Nanobody design against the GTPase Der

The target was an EngA-type G domain of the GTPase Der from Mycobacterium tuberculosis.

Target sequence: PVVAVVGRPNVGKSTLVNRILGRREAVVQDIPGVTRDRVCYDALWTGRRFVVQDTGGWEPNAKGLQRLVAEQASVAMRTADAVILVVDAGVGATAADEAAARILLRSGKPVFLAANKVDSEKGESDAAALWSLGLGEPHAISAMHGRGVADLLDGVLAALPEVG

Starting nanobody, numbered sequentially along the chain: QVQLVETGGGLVQPGGSLRLSCTASGFTVNDFSMNWVRQAPGKGLEWLSGIKPRSDTTYYADSVKGRFTISRDNAKNTLYLQMNSLQPDDTAVYFCAKGGYYSGDEYGRYGRPIWGQGTQVTVSS

Folding the sequences together gives this model.
Amino acid sequence: PVVAVVGRPNVGKSTLVNRILGRREAVVQDIPGVTRDRVCYDALWTGRRFVVQDTGGWEPNAKGLQRLVAEQASVAMRTADAVILVVDAGVGATAADEAAARILLRSGKPVFLAANKVDSEKGESDAAALWSLGLGEPHAISAMHGRGVADLLDGVLAALPEVG
Amino acid sequence: QVQLVETGGGLVQPGGSLRLSCTASGFTVNDFSMNWVRQAPGKGLEWLSGIKPRSDTTYYADSVKGRFTISRDNAKNTLYLQMNSLQPDDTAVYFCAKGGYYSGDEYGRYGRPIWGQGTQVTVSS
């Protein structure tokens, strides 16, 4: 099964993918002006094998973050069994996040909202505000510190089809 | 069948109070994160308050902190929202929301949040 990770540059997408893979610096962060292709990684969590799809990075001089994230969401809709949408809890939901959410909701696939950069009690309320995206309960995480990532993955794996 | 039914809405004067109820069937309220959200006419969803599973931990949006109180009665499998000091901009349809990521749903692999039909609250100046 394939798990796609979608999100704006600098929301902590690469850090989260590295946490899922158990690597320190396996995934290159998105850099303004640098475009990279979609990359798939083999992952293992609690004895379950799956593929993590990093849906790509920045478009150089892009036509806007909203279009970039919508394209990531569209690719994930076609290729993945479940999608993690990563949002910076401190920034809150941007227009790009809302556009991605609308696309992902139409897919009918399991979508997990990861509210990243939650390192404090105030951050938990910031994460809860992301219910406004209509994707259900936001999962408060800190990809940098690993907080909440295990709970997120447990939920994602429970939603994946079994081998077959 | 998982179902949420909101009641307790109505017309109230500014400064007034209402208590909303959300009765759940098909699952145990205490086992899930439970939340209140609202949608004012012509506006998007706004999260108001939540309560953690198997915990008394509650949290609130800044817009309602100090005025609204979320609570749960496990014996009645019911979630409540006590709303005080209501103002015209609190006018909205209020929804009870079950956390949509947890198992127990027949279609859980592709689950989405479960909402009630909502209850209308109108604060008339």

Every structure and outcome here came from a computational prediction, and none was measured in a laboratory.

Mutant 1 made four changes in the binder's CDR3 loop: glycine 100 to asparagine, aspartate 105 to arginine, glutamate 106 to tryptophan and arginine 109 to phenylalanine. It was predicted to bind better than its parent, the starting design. The binder shifted, and Trp106 lay against target His139, whereas the glutamate had lacked a steady partner. Asn100 gained a backbone hydrogen bond to target Glu137, and binder Val37 reached target Trp131. Arg109 had rested on target Ala159, while Phe109 only grazed target Val111 and Leu135. Position 105 made no lasting contact either way. Aromatic rings may have suited this partly nonpolar surface better than charges, but no single change could be credited. This mutant became the parent.

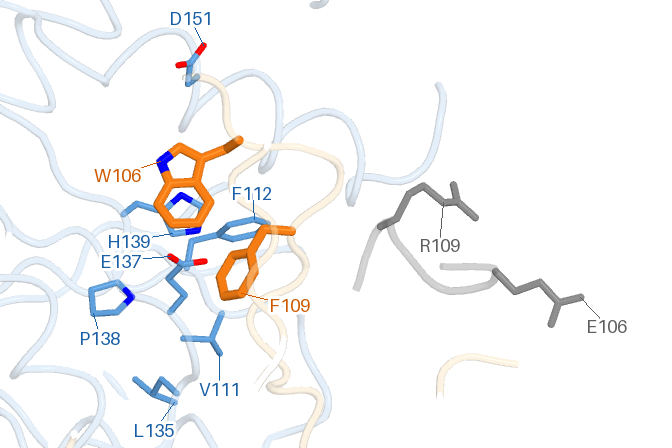
Arginine 109 to phenylalanine and glutamate 106 to tryptophan, with old side chains gray, new ones orange and target residues, including Val111, Leu135 and His139, blue. These views use one predicted model apiece and draw its polar contacts as dashes; a bond that most other predictions lack is treated as absent in the text.

Mutant 2 changed lysine 52 to arginine in CDR2, and tryptophan 106 to phenylalanine, phenylalanine 109 to methionine and proline 113 to phenylalanine in CDR3. Bearing these changes, the binder was expected to bind far less strongly. In the parent, Lys52 formed a salt bridge with target Glu124, Trp106 met target His139, and Pro113 sat against target Gly136. The mutant could not be placed reliably, so its contacts offered no explanation. The parent was kept.

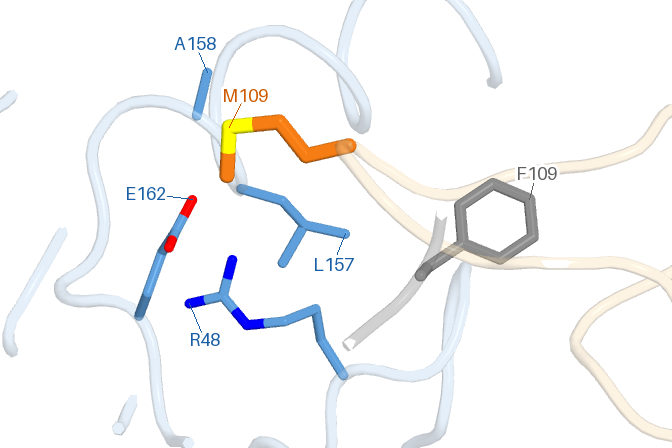
Phenylalanine 109 to methionine, with target Arg48, Leu157, Ala158 and Glu162.

Mutant 3 changed lysine 52 to asparagine, arginine 105 to asparagine, tyrosine 110 to histidine and proline 113 to tyrosine. In the computational screen, this set was predicted to weaken binding greatly. Asparagine lacked the charge that had paired Lys52 with target Glu124, and histidine offered a smaller, more polar ring where Tyr110 had met target Ala159. Again no dependable complex emerged. Both this mutant and the previous one replaced Lys52 and Pro113, suggesting that the salt bridge or the compact proline mattered, though neither was tested alone. The changes were dropped.

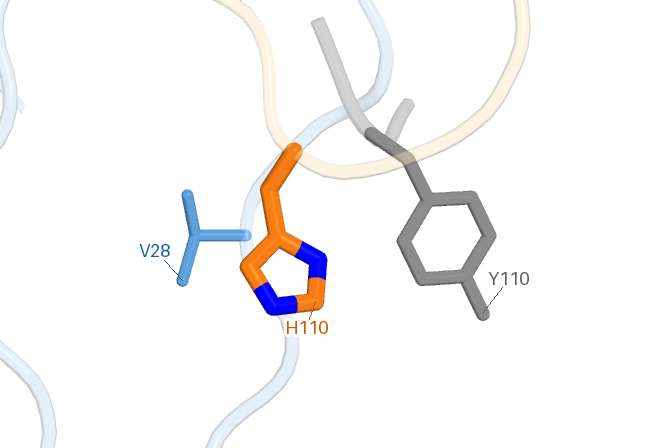
Tyrosine 110 to histidine, with target Val28.

Mutant 4 changed arginine 105 to serine, tryptophan 106 to glutamate, glycine 108 to arginine and phenylalanine 109 to lysine, all in CDR3. Taken together, these probably disfavored binding in the model. Glu106 and Lys109 found no steady partners where the rings had touched the target, and position 105 stayed free. As the binder moved, Arg108 reached target Ala158 and Asn100 hydrogen bonded to target His139, but binder Tyr59 left target Glu124. The gains may not have made up for losing the rings. The parent stayed.

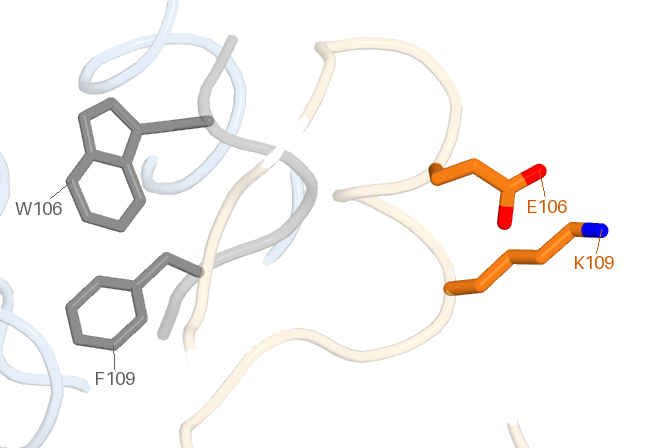
Tryptophan 106 to glutamate and phenylalanine 109 to lysine, with the parent overlaid on the mutant.

Mutant 5 changed only glycine 108 to proline in CDR3. This variant was predicted to bind the target better. The glycine had made no steady contact, but the proline settled against target Pro110, Phe112 and Ala159, a nonpolar patch well suited to its hydrocarbon ring. Proline also restricts the backbone, so it may have held the loop in a useful shape. Elsewhere, binder Trp47 and Arg105 reached target Ser125 and Gly155, respectively, and binder Tyr59 moved from target Glu124 to Ala128. Here the gain belonged to one change, which was carried forward.

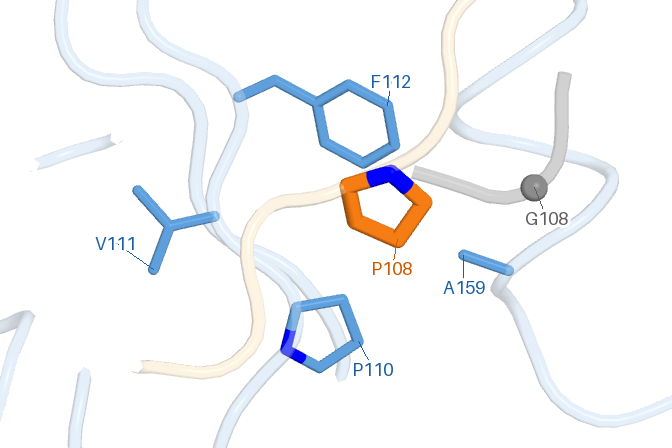
Glycine 108 to proline, with target Pro110, Val111, Phe112 and Ala159.

Mutant 6 changed asparagine 100, arginine 105 and tryptophan 106 to glycine, and phenylalanine 109 to tyrosine. With these changes, the binder was computed to bind much less strongly. In the new parent, Trp106 spread across target Glu137, Pro138, His139 and Asp151. Phe109 nestled among target Leu105, Gly134, Leu135 and Gly136, with a hydrogen bond between its backbone and that of target Val111. In the shifted mutant, Gly106 had no steady partner, Tyr109 only brushed the target, and position 105 lost target Gly155 and Ala158. Gly100 kept the backbone bond to target Glu137. Three glycines probably cost both surface and loop stiffness, and the tyrosine hydroxyl may have fitted poorly among leucines. The parent was retained.

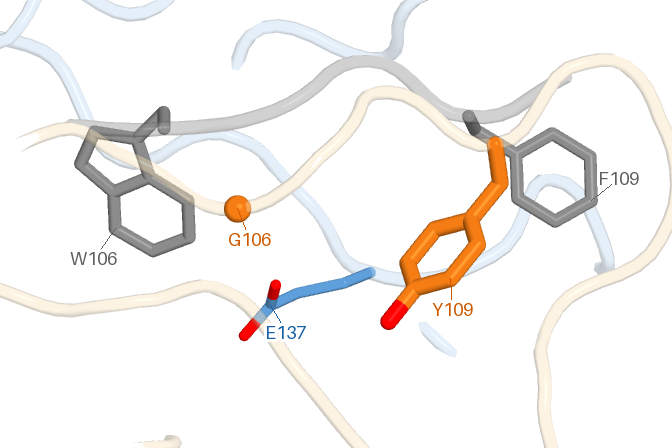
Phenylalanine 109 to tyrosine and tryptophan 106 to glycine, with target Glu137.

Mutant 7 changed asparagine 35 to valine in CDR1, tyrosine 59 to leucine in CDR2 and tyrosine 110 to valine in CDR3. The screen predicted stronger binding. Val35 lay against target Trp131 as the asparagine had, perhaps giving that large ring a better, nonpolar neighbor. Tyr59 had rested on target Ala128, which Leu59 only skimmed. Binder Val110 kept the tyrosine's contact with target Pro110 but not with target Lys109. Framework Leu45 gained target Ser132, while binder Val37, Trp47 and Arg105 gave up some packing, so the contacts did not readily explain the improvement. All three changes passed into the parent.

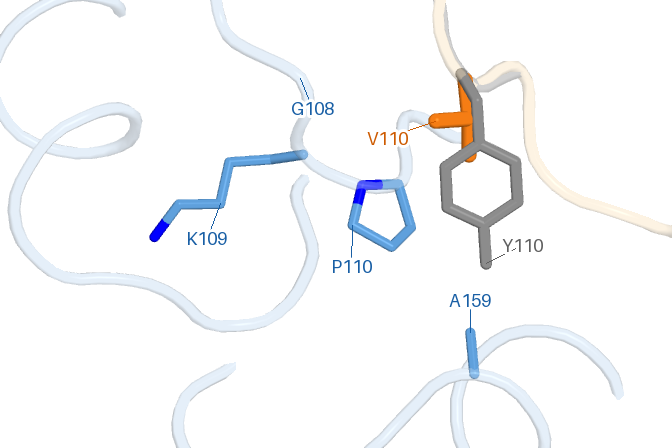
Tyrosine 110 to valine, with target Gly108, Lys109, Pro110 and Ala159.

Mutant 8 changed serine 33 to lysine in CDR1, and glycine 99 to valine and tyrosine 101 to glutamate in CDR3. As a group, these appeared to disfavor modelled binding strongly. All three positions had bordered target Glu137: Ser33 hydrogen bonded to it, Tyr101 did so through its backbone, and Gly99 lightly touched it and target Trp131. The mutant had no trustworthy placement, so crowding by Lys33 or Val99, or repulsion between Glu101 and the target glutamate, remained conjectures. The parent stood.

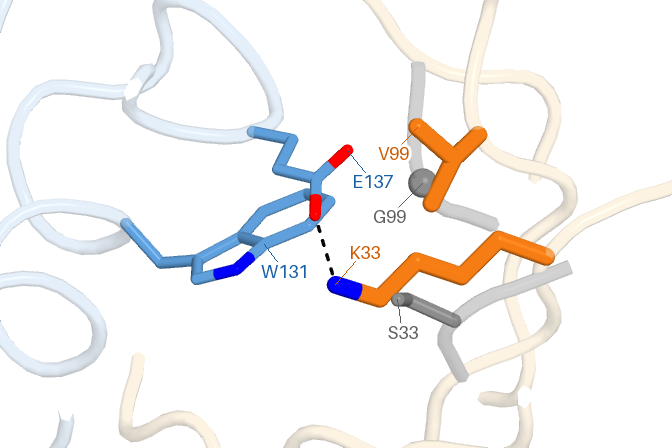
Glycine 99 to valine and serine 33 to lysine, with target Trp131 and Glu137.

Mutant 9 changed valine 35 to methionine, tyrosine 107 to phenylalanine and proline 108 to tyrosine. It was predicted to bind far worse. In the parent, Val35 met target Trp131, Pro108 fitted against target Pro110 and Phe112, and Tyr107 just reached target Phe112 and His139. The new arrangement was too uncertain to read. Losing the proline was a plausible cause, given its earlier benefit, but the other changes could have contributed. None was kept.

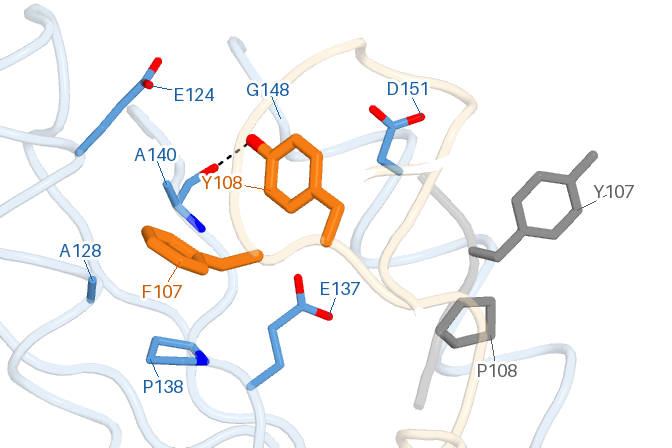
Proline 108 to tyrosine and tyrosine 107 to phenylalanine, with target residues including Glu124, Glu137, Pro138 and Asp151.

Mutant 10 changed glycine 99 to isoleucine, asparagine 100 to arginine and proline 108 to leucine. Carrying these CDR3 changes, the binder was expected to hold the target far more weakly. Gly99 and Asn100 had sat beside target Glu137, where larger side chains may have lacked room. Leucine was nonpolar, like the proline that had met target Pro110 and Phe112, but could not constrain the backbone in the same way. No reliable structure was available to check either idea, and the parent remained.

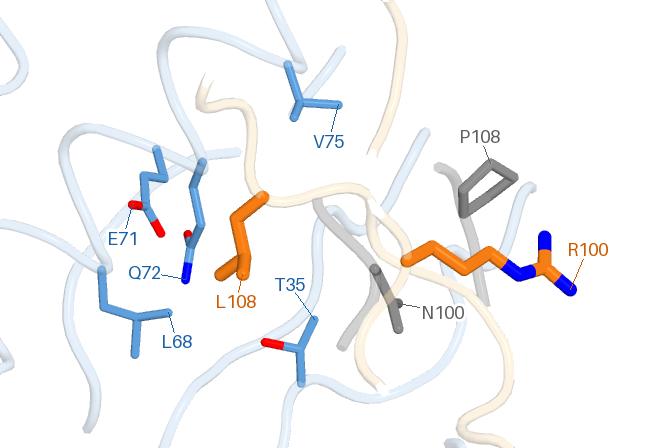
Proline 108 to leucine and asparagine 100 to arginine, with target Thr35, Leu68, Glu71, Gln72 and Val75.

Mutant 11 changed valine 35 to glutamate, alanine 97 to tryptophan and proline 108 to isoleucine. In the screen, these were predicted to weaken binding sharply. Val35 and Ala97, at the base of CDR3, had both lain against target Trp131, and a charge and a bulky ring were probably hard to accommodate there. The proline that had met target Pro110 and Phe112 was also gone. The mutant's position on the target was unresolved, and these effects could not be separated. The changes were discarded.

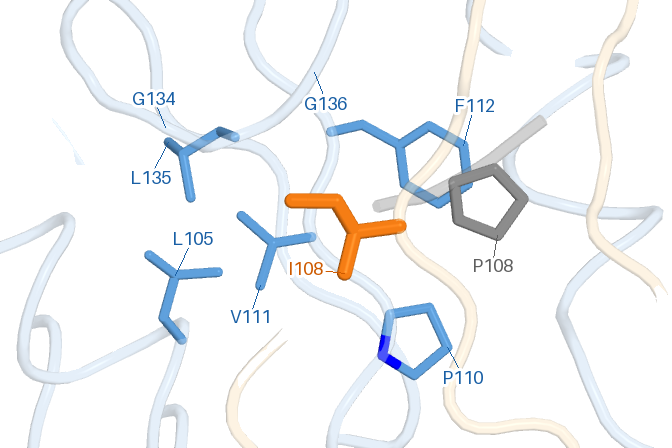
Proline 108 to isoleucine, with target residues including Leu105, Pro110, Phe112 and Leu135.

Mutant 12 changed valine 110 to leucine in CDR3. Taken on its own, this appeared roughly neutral for predicted binding. Leucine rested on target Pro110 just as valine had. Binder Trp47 gained target Ser125 and binder Phe109 gained target Gly134, while binder Leu45 lost target Ser132. Either aliphatic side chain seemed adequate, and the parent kept valine.

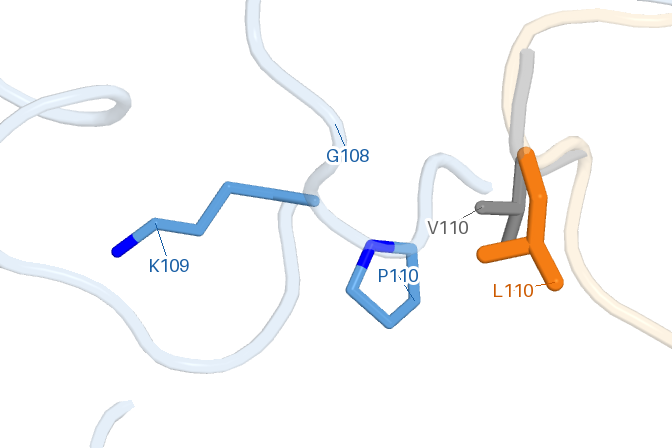
Valine 110 to leucine, with target Gly108, Lys109 and Pro110.

Mutant 13 changed arginine 105 to glycine, tryptophan 106 to glycine and phenylalanine 109 to lysine. This variant was computed to bind worse. Arg105 had touched the target only lightly, but Trp106 had covered the surface around target His139, and Phe109 had met target Leu105 and Leu135 and bonded to the backbone of target Val111. None of the replacements held a contact. The binder shifted, Asn100 and Tyr101 lost their bonds to target Glu137, and Tyr101 moved onto target His139 and Asp151. The tyrosine apparently compensated only partly, if at all, for the missing rings. The parent was kept.

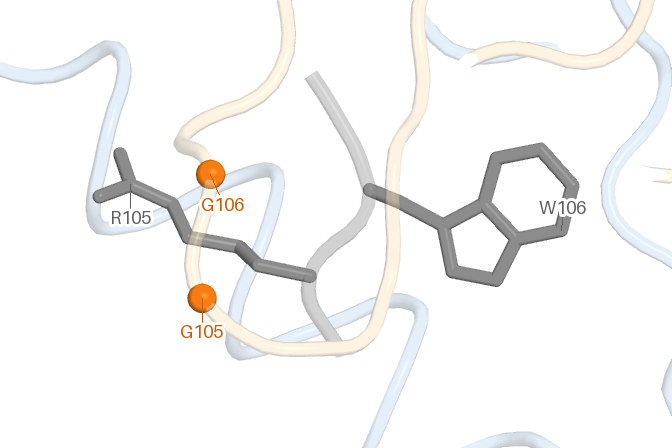
Tryptophan 106 to glycine and arginine 105 to glycine, with the parent overlaid on the mutant.

Mutant 14 changed valine 35 to asparagine, tryptophan 106 to tyrosine and phenylalanine 109 to lysine. Bearing these changes, the binder was predicted to bind less strongly. Asn35 stayed against target Trp131 and added a hydrogen bond to it. Tyr106 kept target His139 but exchanged the tryptophan's other partners for target Phe112 and Gly155. Lys109 held none of the phenylalanine's contacts, binder Pro108 and Val110 both left target Pro110, and Tyr101 lost its bond to target Glu137. A charge poorly suited to the target's leucines may have loosened this stretch of CDR3, although lysine was never tested alone. The parent stayed.

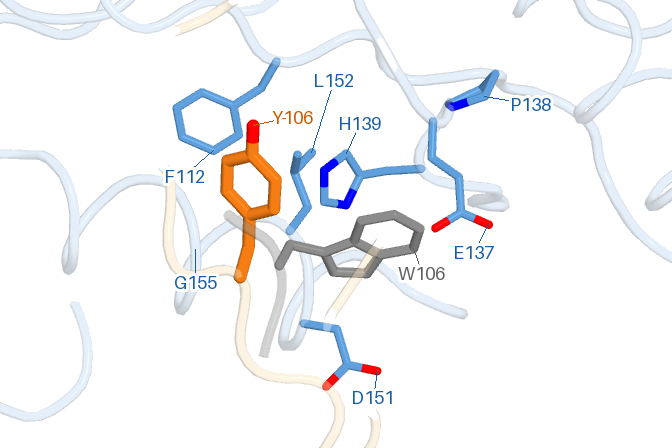
Tryptophan 106 to tyrosine, with target residues including Phe112, His139, Asp151 and Gly155.

The best design overall was mutant 7, which included the changes from mutants 1 and 5. It differed from the start by Val35, Leu59, Asn100, Arg105, Trp106, Pro108, Phe109 and Val110. It was predicted to bind far better than the starting nanobody, and its interface was modelled with confidence.

Final sequence: QVQLVETGGGLVQPGGSLRLSCTASGFTVNDFSMVWVRQAPGKGLEWLSGIKPRSDTTLYADSVKGRFTISRDNAKNTLYLQMNSLQPDDTAVYFCAKGNYYSGRWYPFVGRPIWGQGTQVTVSS

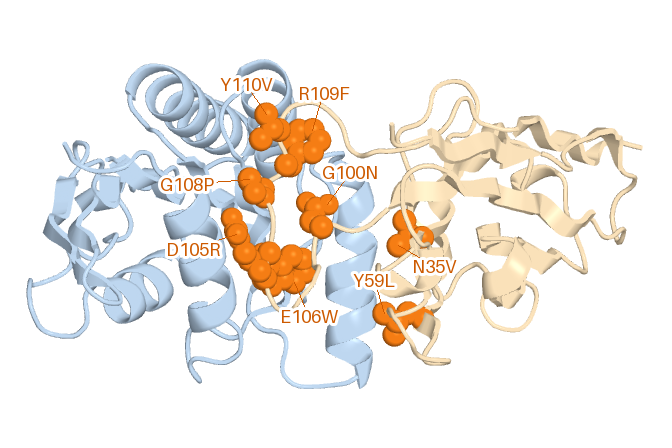
The whole final complex, with the target pale blue, the binder pale orange and side chains that differ from the start as orange spheres.

Against this target, the predictions favored a CDR3 that presented rings and nonpolar side chains. The clearest case was proline at binder position 108, against target Pro110 and Phe112. Grouped changes supported tryptophan at 106, spanning target Glu137 to His139 and Asp151, and phenylalanine at 109, against target Leu105 and Leu135 with its backbone bonded to target Val111. Valine or leucine served at 110. Around target Trp131, the favored binder placed nonpolar Val35, Trp47 and Ala97. Its polar anchors were hydrogen bonds from Ser33 and the backbones of Asn100 and Tyr101 to target Glu137, and the salt bridge from Lys52 to target Glu124.

The predictions disfavored combinations that put glycine or glutamate at binder position 106, a charge at 109, or extra bulk or charge at 33, 35, 97 or 99, as well as those that replaced Lys52, Pro108 or Pro113. Each of these cautions rested on mutants with several changes, so none established the effect of one residue alone.